# Minibinder mutations against the small subunit of a Bacillota nitrite reductase [NAD(P)H]

Target sequence (possibly a single domain): MLTKIQVARLDEIDRLGARTVTIGDREVAIFRLSDGTVRALENRCPHKAGRLSEGMVCGAAVHCPLHDWKIDLNSGQVREPDHGQVTVYETEIDEKDGAIYISL

Starting binder: SVKKEIRRQVYLIAGLYPKMTEEEMIYNMKVFARRFRKEFKSKEIEKEVKKLFKDKEFREKKEKGYLKSLGKEFKKFLKEQ

The two are predicted to dock like this:
């Protein structure tokens, strides 16, 4: 059973911005892309646990700040030549108030 | 000067990511400043990035791949951290 949790509001995240939220023992990075859409990922690079919320964003990928591993923001897959996976959480936005929900 | 440092860092990042947009560069320069504790003010970052992205020489060097050596320099810097 998936639980929907409100984690942020759109007006709290600049277009092209990131923030973090902690849910239990999970830290989640919420990225708002230049087109206004959002992505939610585990805030931990599979290599050495770099905080992805502190990484550079280019296109639909975030670059881990420790060793520049590229993580696809749509799939969570680490791009070649590196390897690995980061959990991606489904997001929903309530259009009435801009609330951002993730499903766990 | 801080202005010169901001401009050099923009060149380094653009060398590594030549298709990066102006909006992405502004954001990533702020990320860089926070990550490496640079005293780059947000308003100055925005000003210098916008200025460079309008600069014909910068755009041509980026498009033609002339910044590749700077991109390699920046990638090496990131790996050594």
């Amino acid at each position: 059973m998936l639980t929907k949790i409100q984690v942020a509001r759109l007006d709290e995240i600049d277009r092209l911005g990131a923030r973090t939220v902690t849910i239990g023992d999970r830290e989640v990075a919420i990225f708002r892309l230049s087109d206004g859409t959002v992505r939610a990922l585990e805030n931990r690079c599979p290599h050495k646990a770099g905080r992805l919320s502190e990484g550079m964003v280019c296109g639909a990928a975030v670059h881990c700040p420790l060793h520049d591993w590229k993580i696809d923001l749509n799939s969570g897959q680490v791009r070649e030549p590196d390897h690995g996976q980061v959990t991606v959480y489904e997001t929903e936005i309530d259009e009435k108030d801009g609330a951002i929900y993730i499903s766990l | 000067s801080v202005k010169k440092e901001i401009r050099r860092q923009v060149y380094l990042i653009a060398g590594l990511y030549p298709k990066m947009t102006e909006e992405e560069m502004i954001y990533n320069m702020k990320v860089f400043a926070r990550r490496f504790r640079k005293e780059f003010k947000s308003k100055e970052i925005e000003k210098e990035v916008k200025k460079l992205f309008k600069d014909k020489e910068f755009r041509e060097k980026k498009e033609k791949g002339y910044l590749k050596s700077l991109g390699k320099e920046f990638k090496k810097f990131l790996k050594e951290q």

All structures and binding outcomes here were predicted by computer rather than measured.

## Round 1: E23->Q + Y27->I + F32->N

In the binder's second helix, E23 grazed target L16 and S34, Y27 lay against target L16, G17 and V57, and F32 met target M56. The predicted effect on binding was strongly unfavorable. The variant could not be placed reliably, perhaps because it gave up aromatic cover of a largely nonpolar surface.

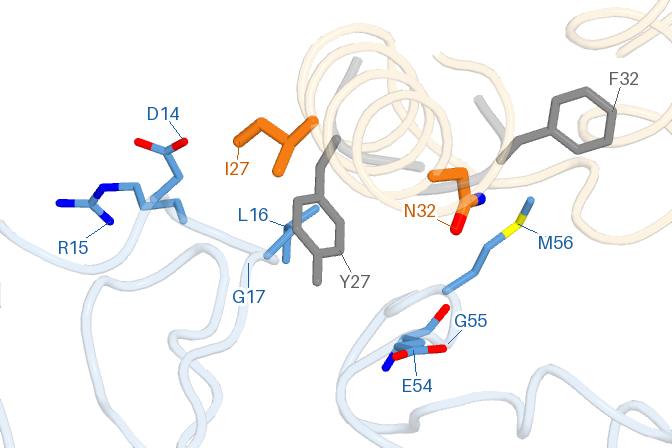
Y27->I and F32->N near target L16, G17 and M56, with old side chains gray, new ones orange and target residues blue. Here and below, any dashes link polar atoms that lie close in one sampled model; the text follows the consensus of the predictions, so the two can differ.

## Round 2: Y17->K + V31->S

Binder loop residue Y17 rested on target H63 and hydrogen-bonded to it and D68, while V31 in helix 2 touched target G55. With these mutations, the modelled interaction weakened sharply. No dependable pose emerged. Lysine might pair with aspartate, but lacks tyrosine's flat ring, and serine offers little nonpolar surface.

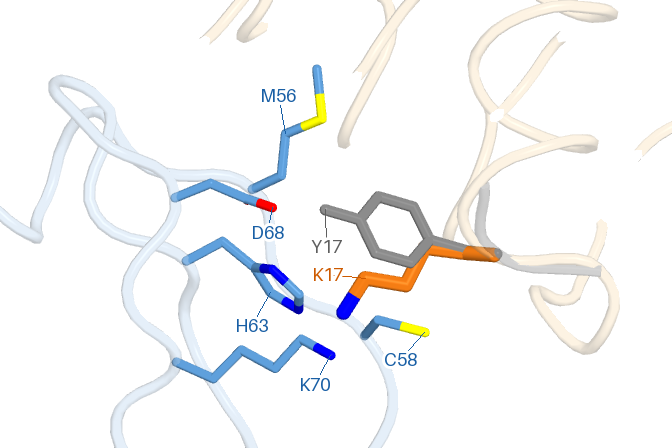
Y17->K laid onto the earlier pose, near target M56, H63 and D68.

## Round 3: L16->A + K79->R

Neither binder L16 (helix 1) nor K79 (helix 5) touched the target consistently. The variant was predicted to hold on more tightly than the parent sequence, and replaced it.

R79 brushed target P65 and L66, and binder K75 gained a salt bridge to target D68. That bridge may have outweighed binder F32 losing its packing with target M56 and binder R34 approaching the like-charged target R19.

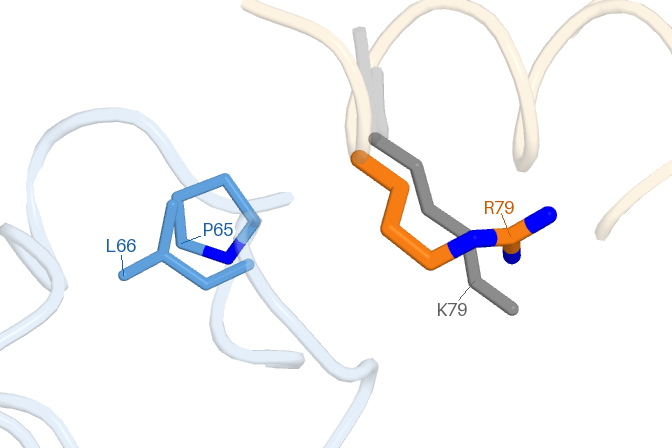
K79->R near target P65 and L66, with the old binder laid onto the new pose.

## Round 4: M20->I + R79->N

Binder loop residue M20 lay against target C58, and R79 skimmed target P65 and L66. The computed effect was highly unfavorable.

I20 still met C58 and N79 grazed target L66 and H67, but the pose shifted. Binder E24 and Y27 gained target L16 and F32 regained M56, while Y27 lost A18, V31 lost E54 and K30 lost a hydrogen bond to the D14 backbone. This repositioning may explain the decline.

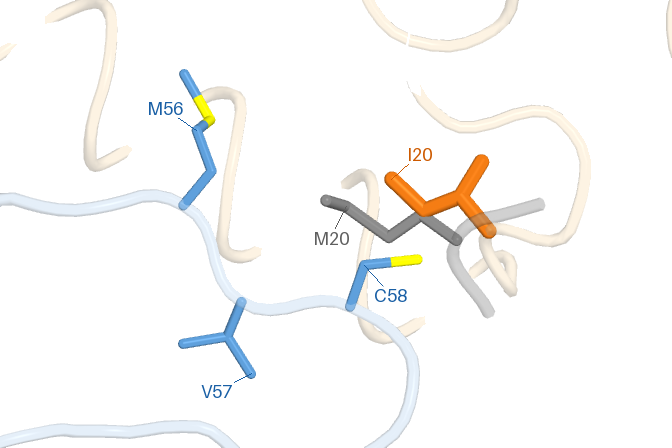
M20->I beside target M56, V57 and C58.

## Round 5: E46->Q + Y66->D

Binder E46 (helix 3) and Y66 (helix 5) had no regular target partners. Once both were mutated, the predicted interaction strengthened, and the variant became the parent sequence.

Neither new residue engaged the target, suggesting an indirect effect. Binder E23 and Y27 settled against target L16, and V31 against M56. Binder K30 lost its bond to the target D14 backbone, but the potentially repulsive approach of binder R34 to target R19 also disappeared.

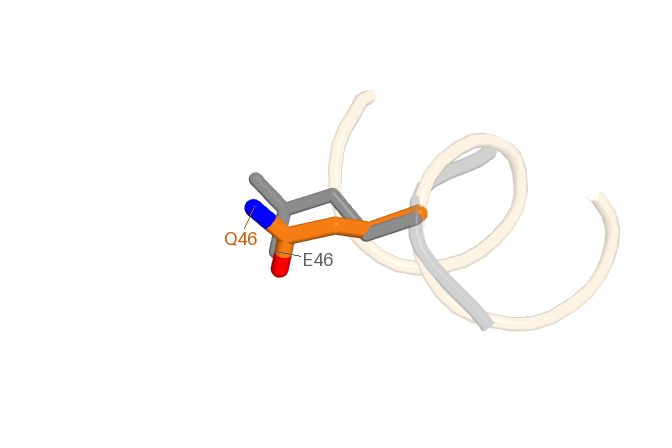
E46->Q, with the old binder laid onto the new pose and no target residue close enough to draw.

## Round 6: E24->M + Y27->F

In helix 2, binder E24 touched target C58 and hydrogen-bonded to the G59 backbone, while Y27 covered target L16, G17, A18 and V57. The variant was expected to bind far more loosely than the parent sequence.

M24 met target V57 instead, F27 kept all but A18, and binder L78 leaned on target P65. Methionine is a poor substitute for a carboxylate hydrogen-bond acceptor, a plausible cause, although Y27 lost its hydroxyl too.

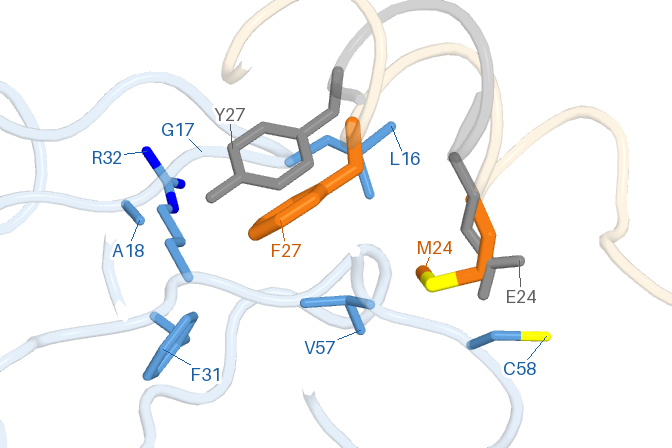
Y27->F and E24->M near target L16, G17, A18, V57 and C58.

## Round 7: I13->V + M20->I + E23->M

Binder I13 in helix 1 contacted target M56, M20 met C58, and E23 met L16 and S34. The prediction for binding was unfavorable.

I20 retained C58, M23 added target R15, and binder Y17 gained C58. However, the shorter V13 no longer reached M56, and binder V31 also left it. Uncovering this hydrophobic side chain may have outweighed the gains.

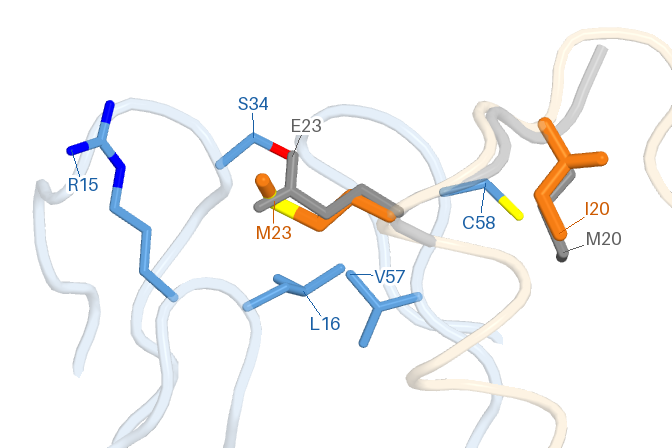
E23->M and M20->I near target R15, L16, S34 and C58.

## Round 8: Y17->F + R35->W

Binder Y17 lay against target M56, H63 and D68, hydrogen-bonding to D68, and R35 in helix 2 formed a salt bridge with target E54. After these mutations, the modelled interaction became much weaker. Its geometry was uncertain. Both mutations removed polar partners of acidic target residues, so either could have been responsible.

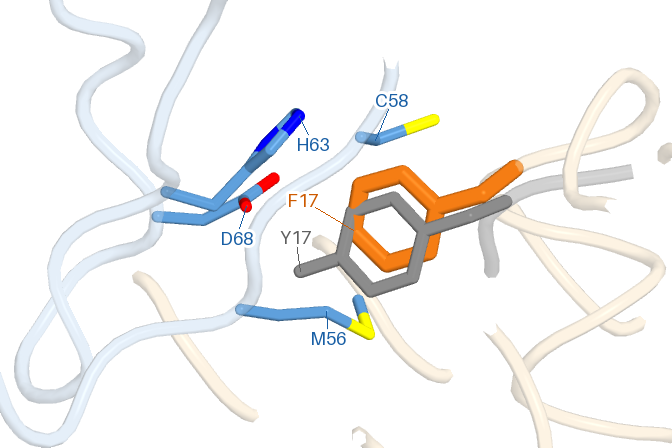
Y17->F near target M56, H63 and D68.

## Round 9: V10->F + Y17->V

Binder V10 in helix 1 made no lasting target contact, whereas Y17 spanned target M56, H63 and D68. This variant was predicted to grip far less tightly than the parent sequence. It had no reliable placement. Valine lacks tyrosine's reach and hydroxyl, and a bulky F10 could also have disturbed the fold.

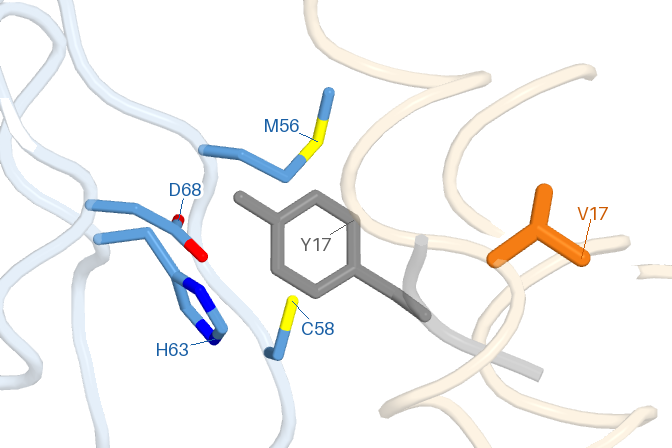
Y17->V near target M56, H63 and D68.

## Round 10: K19->A + L78->P

Binder loop residue K19 lightly touched target C58, as L78 in helix 5 did P65. The computed effect was markedly unfavorable.

Both slight contacts vanished. Binder Y17 gained target C58, but V31 lost M56 and K75 lost its packing against D68. Proline may have distorted the helix that presents K75.

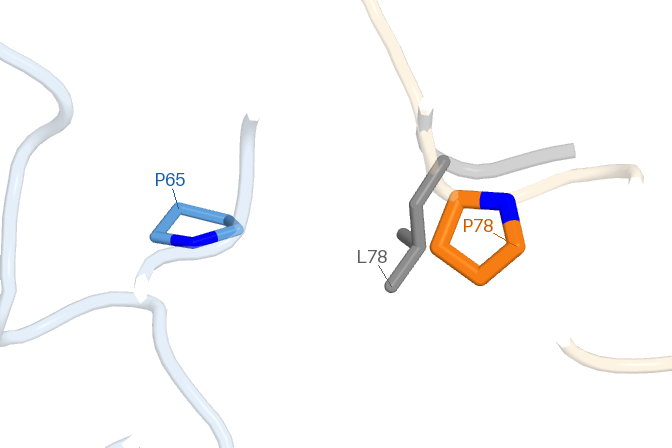
L78->P beside target P65.

## Round 11: E24->F + L78->H

Binder E24 contacted target C58 and bonded to the G59 backbone, and L78 grazed target P65. With both replaced, the predicted interaction weakened greatly. No trustworthy pose was found. Phenylalanine cannot make glutamate's hydrogen bond, although the more polar H78 may have contributed.

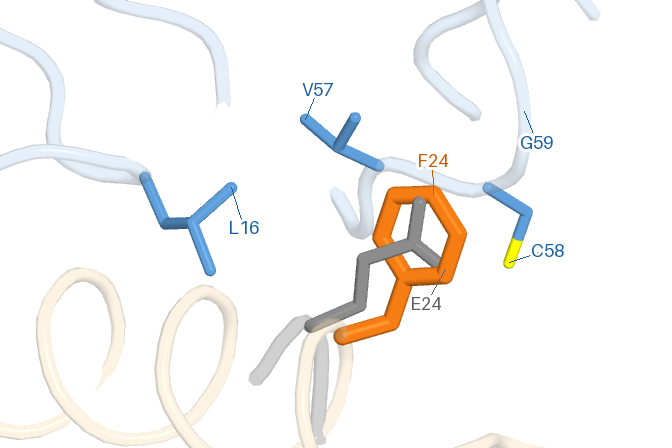
E24->F near target L16, V57, C58 and G59.

## Round 12: E24->V + K75->R

Binder E24 bonded to the target G59 backbone, and K75 formed a salt bridge with target D68. The variant was expected to hold on much more loosely than the parent sequence. Its position was unresolved. Arginine preserves the positive charge, making valine's inability to hydrogen-bond the likelier, though unproven, cause.

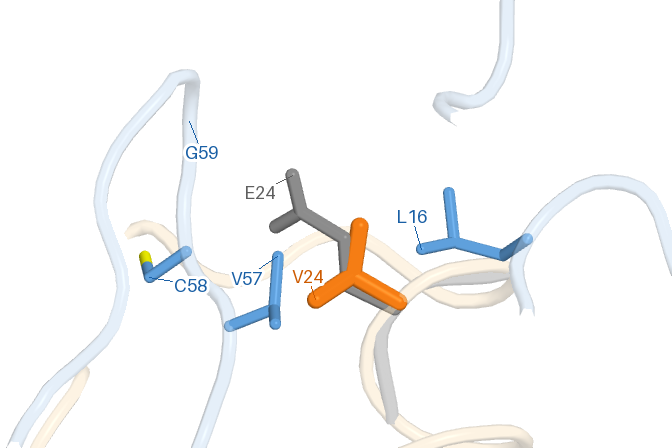
E24->V laid onto the earlier pose, near target C58 and G59.

## Round 13: Y17->M + E24->T

Binder Y17 and E24 hydrogen-bonded to target D68 and the G59 backbone, respectively. The predicted effect of replacing them was strongly unfavorable. The complex could not be modelled with confidence. Methionine has no hydroxyl, and threonine may be too short to stand in for glutamate.

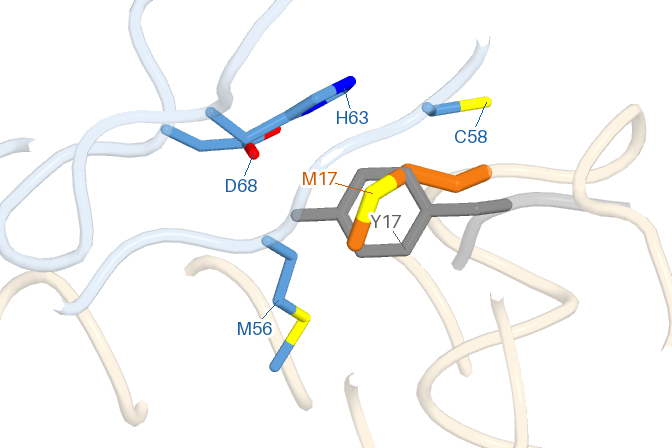
Y17->M near target M56, H63 and D68.

## Round 14: Q9->W + Y11->R + K19->E

Binder Q9 and Y11 in helix 1 had no consistent target contacts, and K19 skimmed target C58. Once these mutations were introduced, the computed interaction strengthened, and all three were carried forward.

None of the new residues touched the target steadily. Binder Y17 gained target C58, while F74 lost M56. These contacts do not explain the improvement, since Y17 also gained C58 in poorer variants.

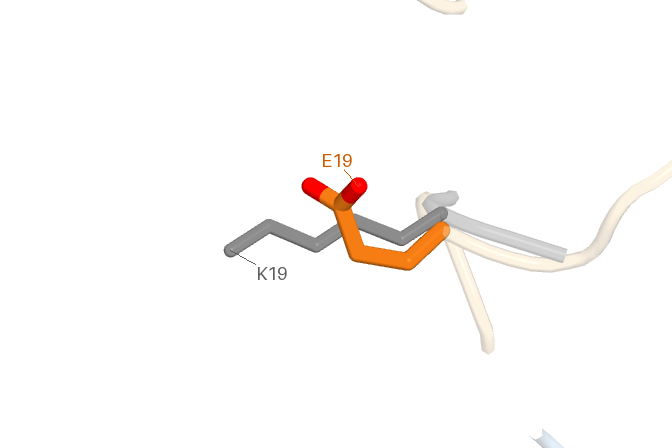
K19->E, with no target residue close enough to draw.

## Round 15: F32->I + R35->Y

Binder F32 only grazed target M56, while R35 lay against target E54 in a salt bridge. The variant was predicted to bind far more loosely than the parent sequence.

I32 nestled against M56 and Y35 met target P65 instead of E54. Binder V31 traded E54 for G55, F74 gained M56 and L78 gained D68, but Y17 lost packing with C58 and D68. The added packing apparently could not offset these losses and the missing salt bridge.

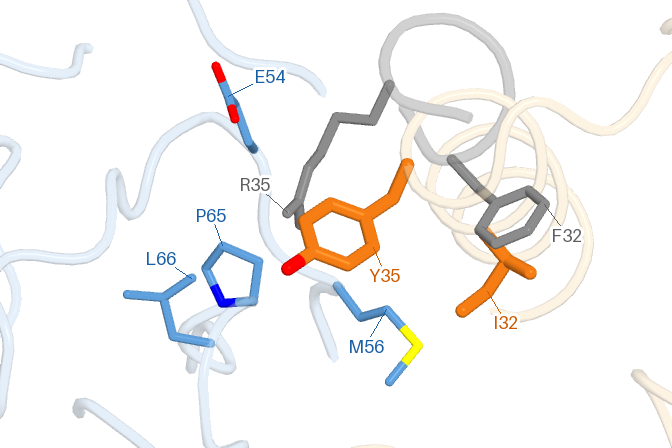
R35->Y and F32->I near target E54, M56 and P65.

## Round 16: E24->F + N28->D

Binder E24 touched target L16 and C58 and bonded to the G59 backbone. N28, also in helix 2, touched target M56 and bonded to the V57 backbone. The modelled effect was highly unfavorable.

F24 spread across target L16, V57, C58 and G59 without a hydrogen bond, D28 kept its backbone bond and added packing with V57, and binder Y17 lost C58. Broader contact seemingly did not replace the G59 bond, though partly burying D28's charge could also have been costly.

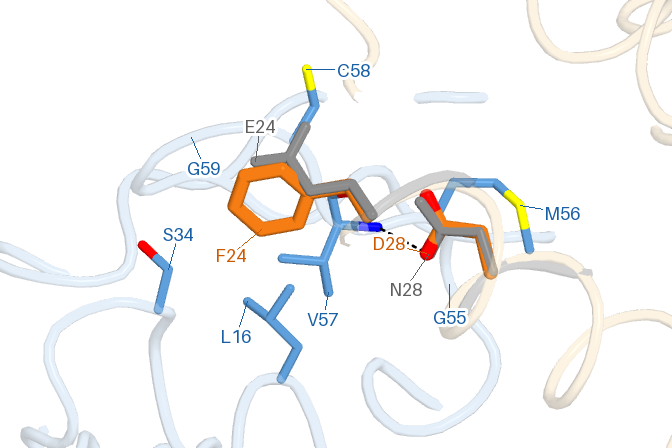
E24->F and N28->D near target L16, M56, V57, C58 and G59.

## Final design and target preferences

The best design, from round 14, carried Q9->W + Y11->R + L16->A + K19->E + E46->Q + Y66->D + K79->R. It had a confidently modelled interface and was predicted to bind far better than the starting binder.

Final sequence: SVKKEIRRWVRLIAGAYPEMTEEEMIYNMKVFARRFRKEFKSKEIQKEVKKLFKDKEFREKKEKGDLKSLGKEFKKFLREQ

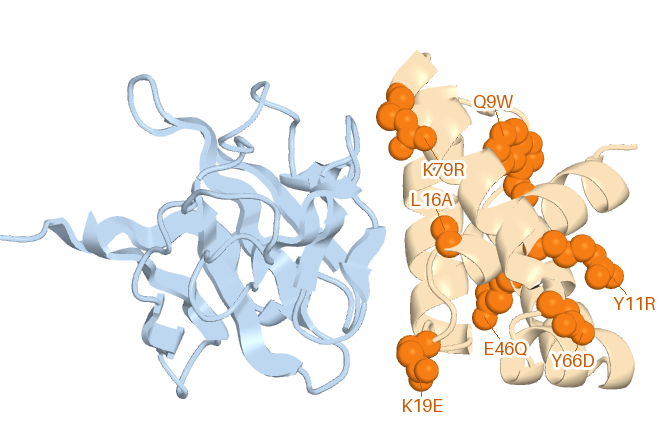
The final complex, with the target pale blue, the binder pale orange and side chains that differ from the start as orange spheres.

The predictions favored nonpolar cover of target M56 by binder I13 and V31, and an aromatic Y27 over target L16, G17 and V57, with binder E23 also meeting L16. Around this patch they favored specific polar partners: binder E24 and N28 for the target G59 and V57 backbones, Y17's ring and hydroxyl for target H63 and D68, and positive R35 and K75 for target E54 and D68.

Every variant replacing Y17, E24, Y27 or R35 was predicted to bind much worse, although each carried other mutations. The predictions argued against trading these hydrogen bonds and salt bridges for hydrophobic bulk, uncovering M56, or putting proline in helix 5. The gains came from positions with little or no direct target contact, with the central interface residues left intact.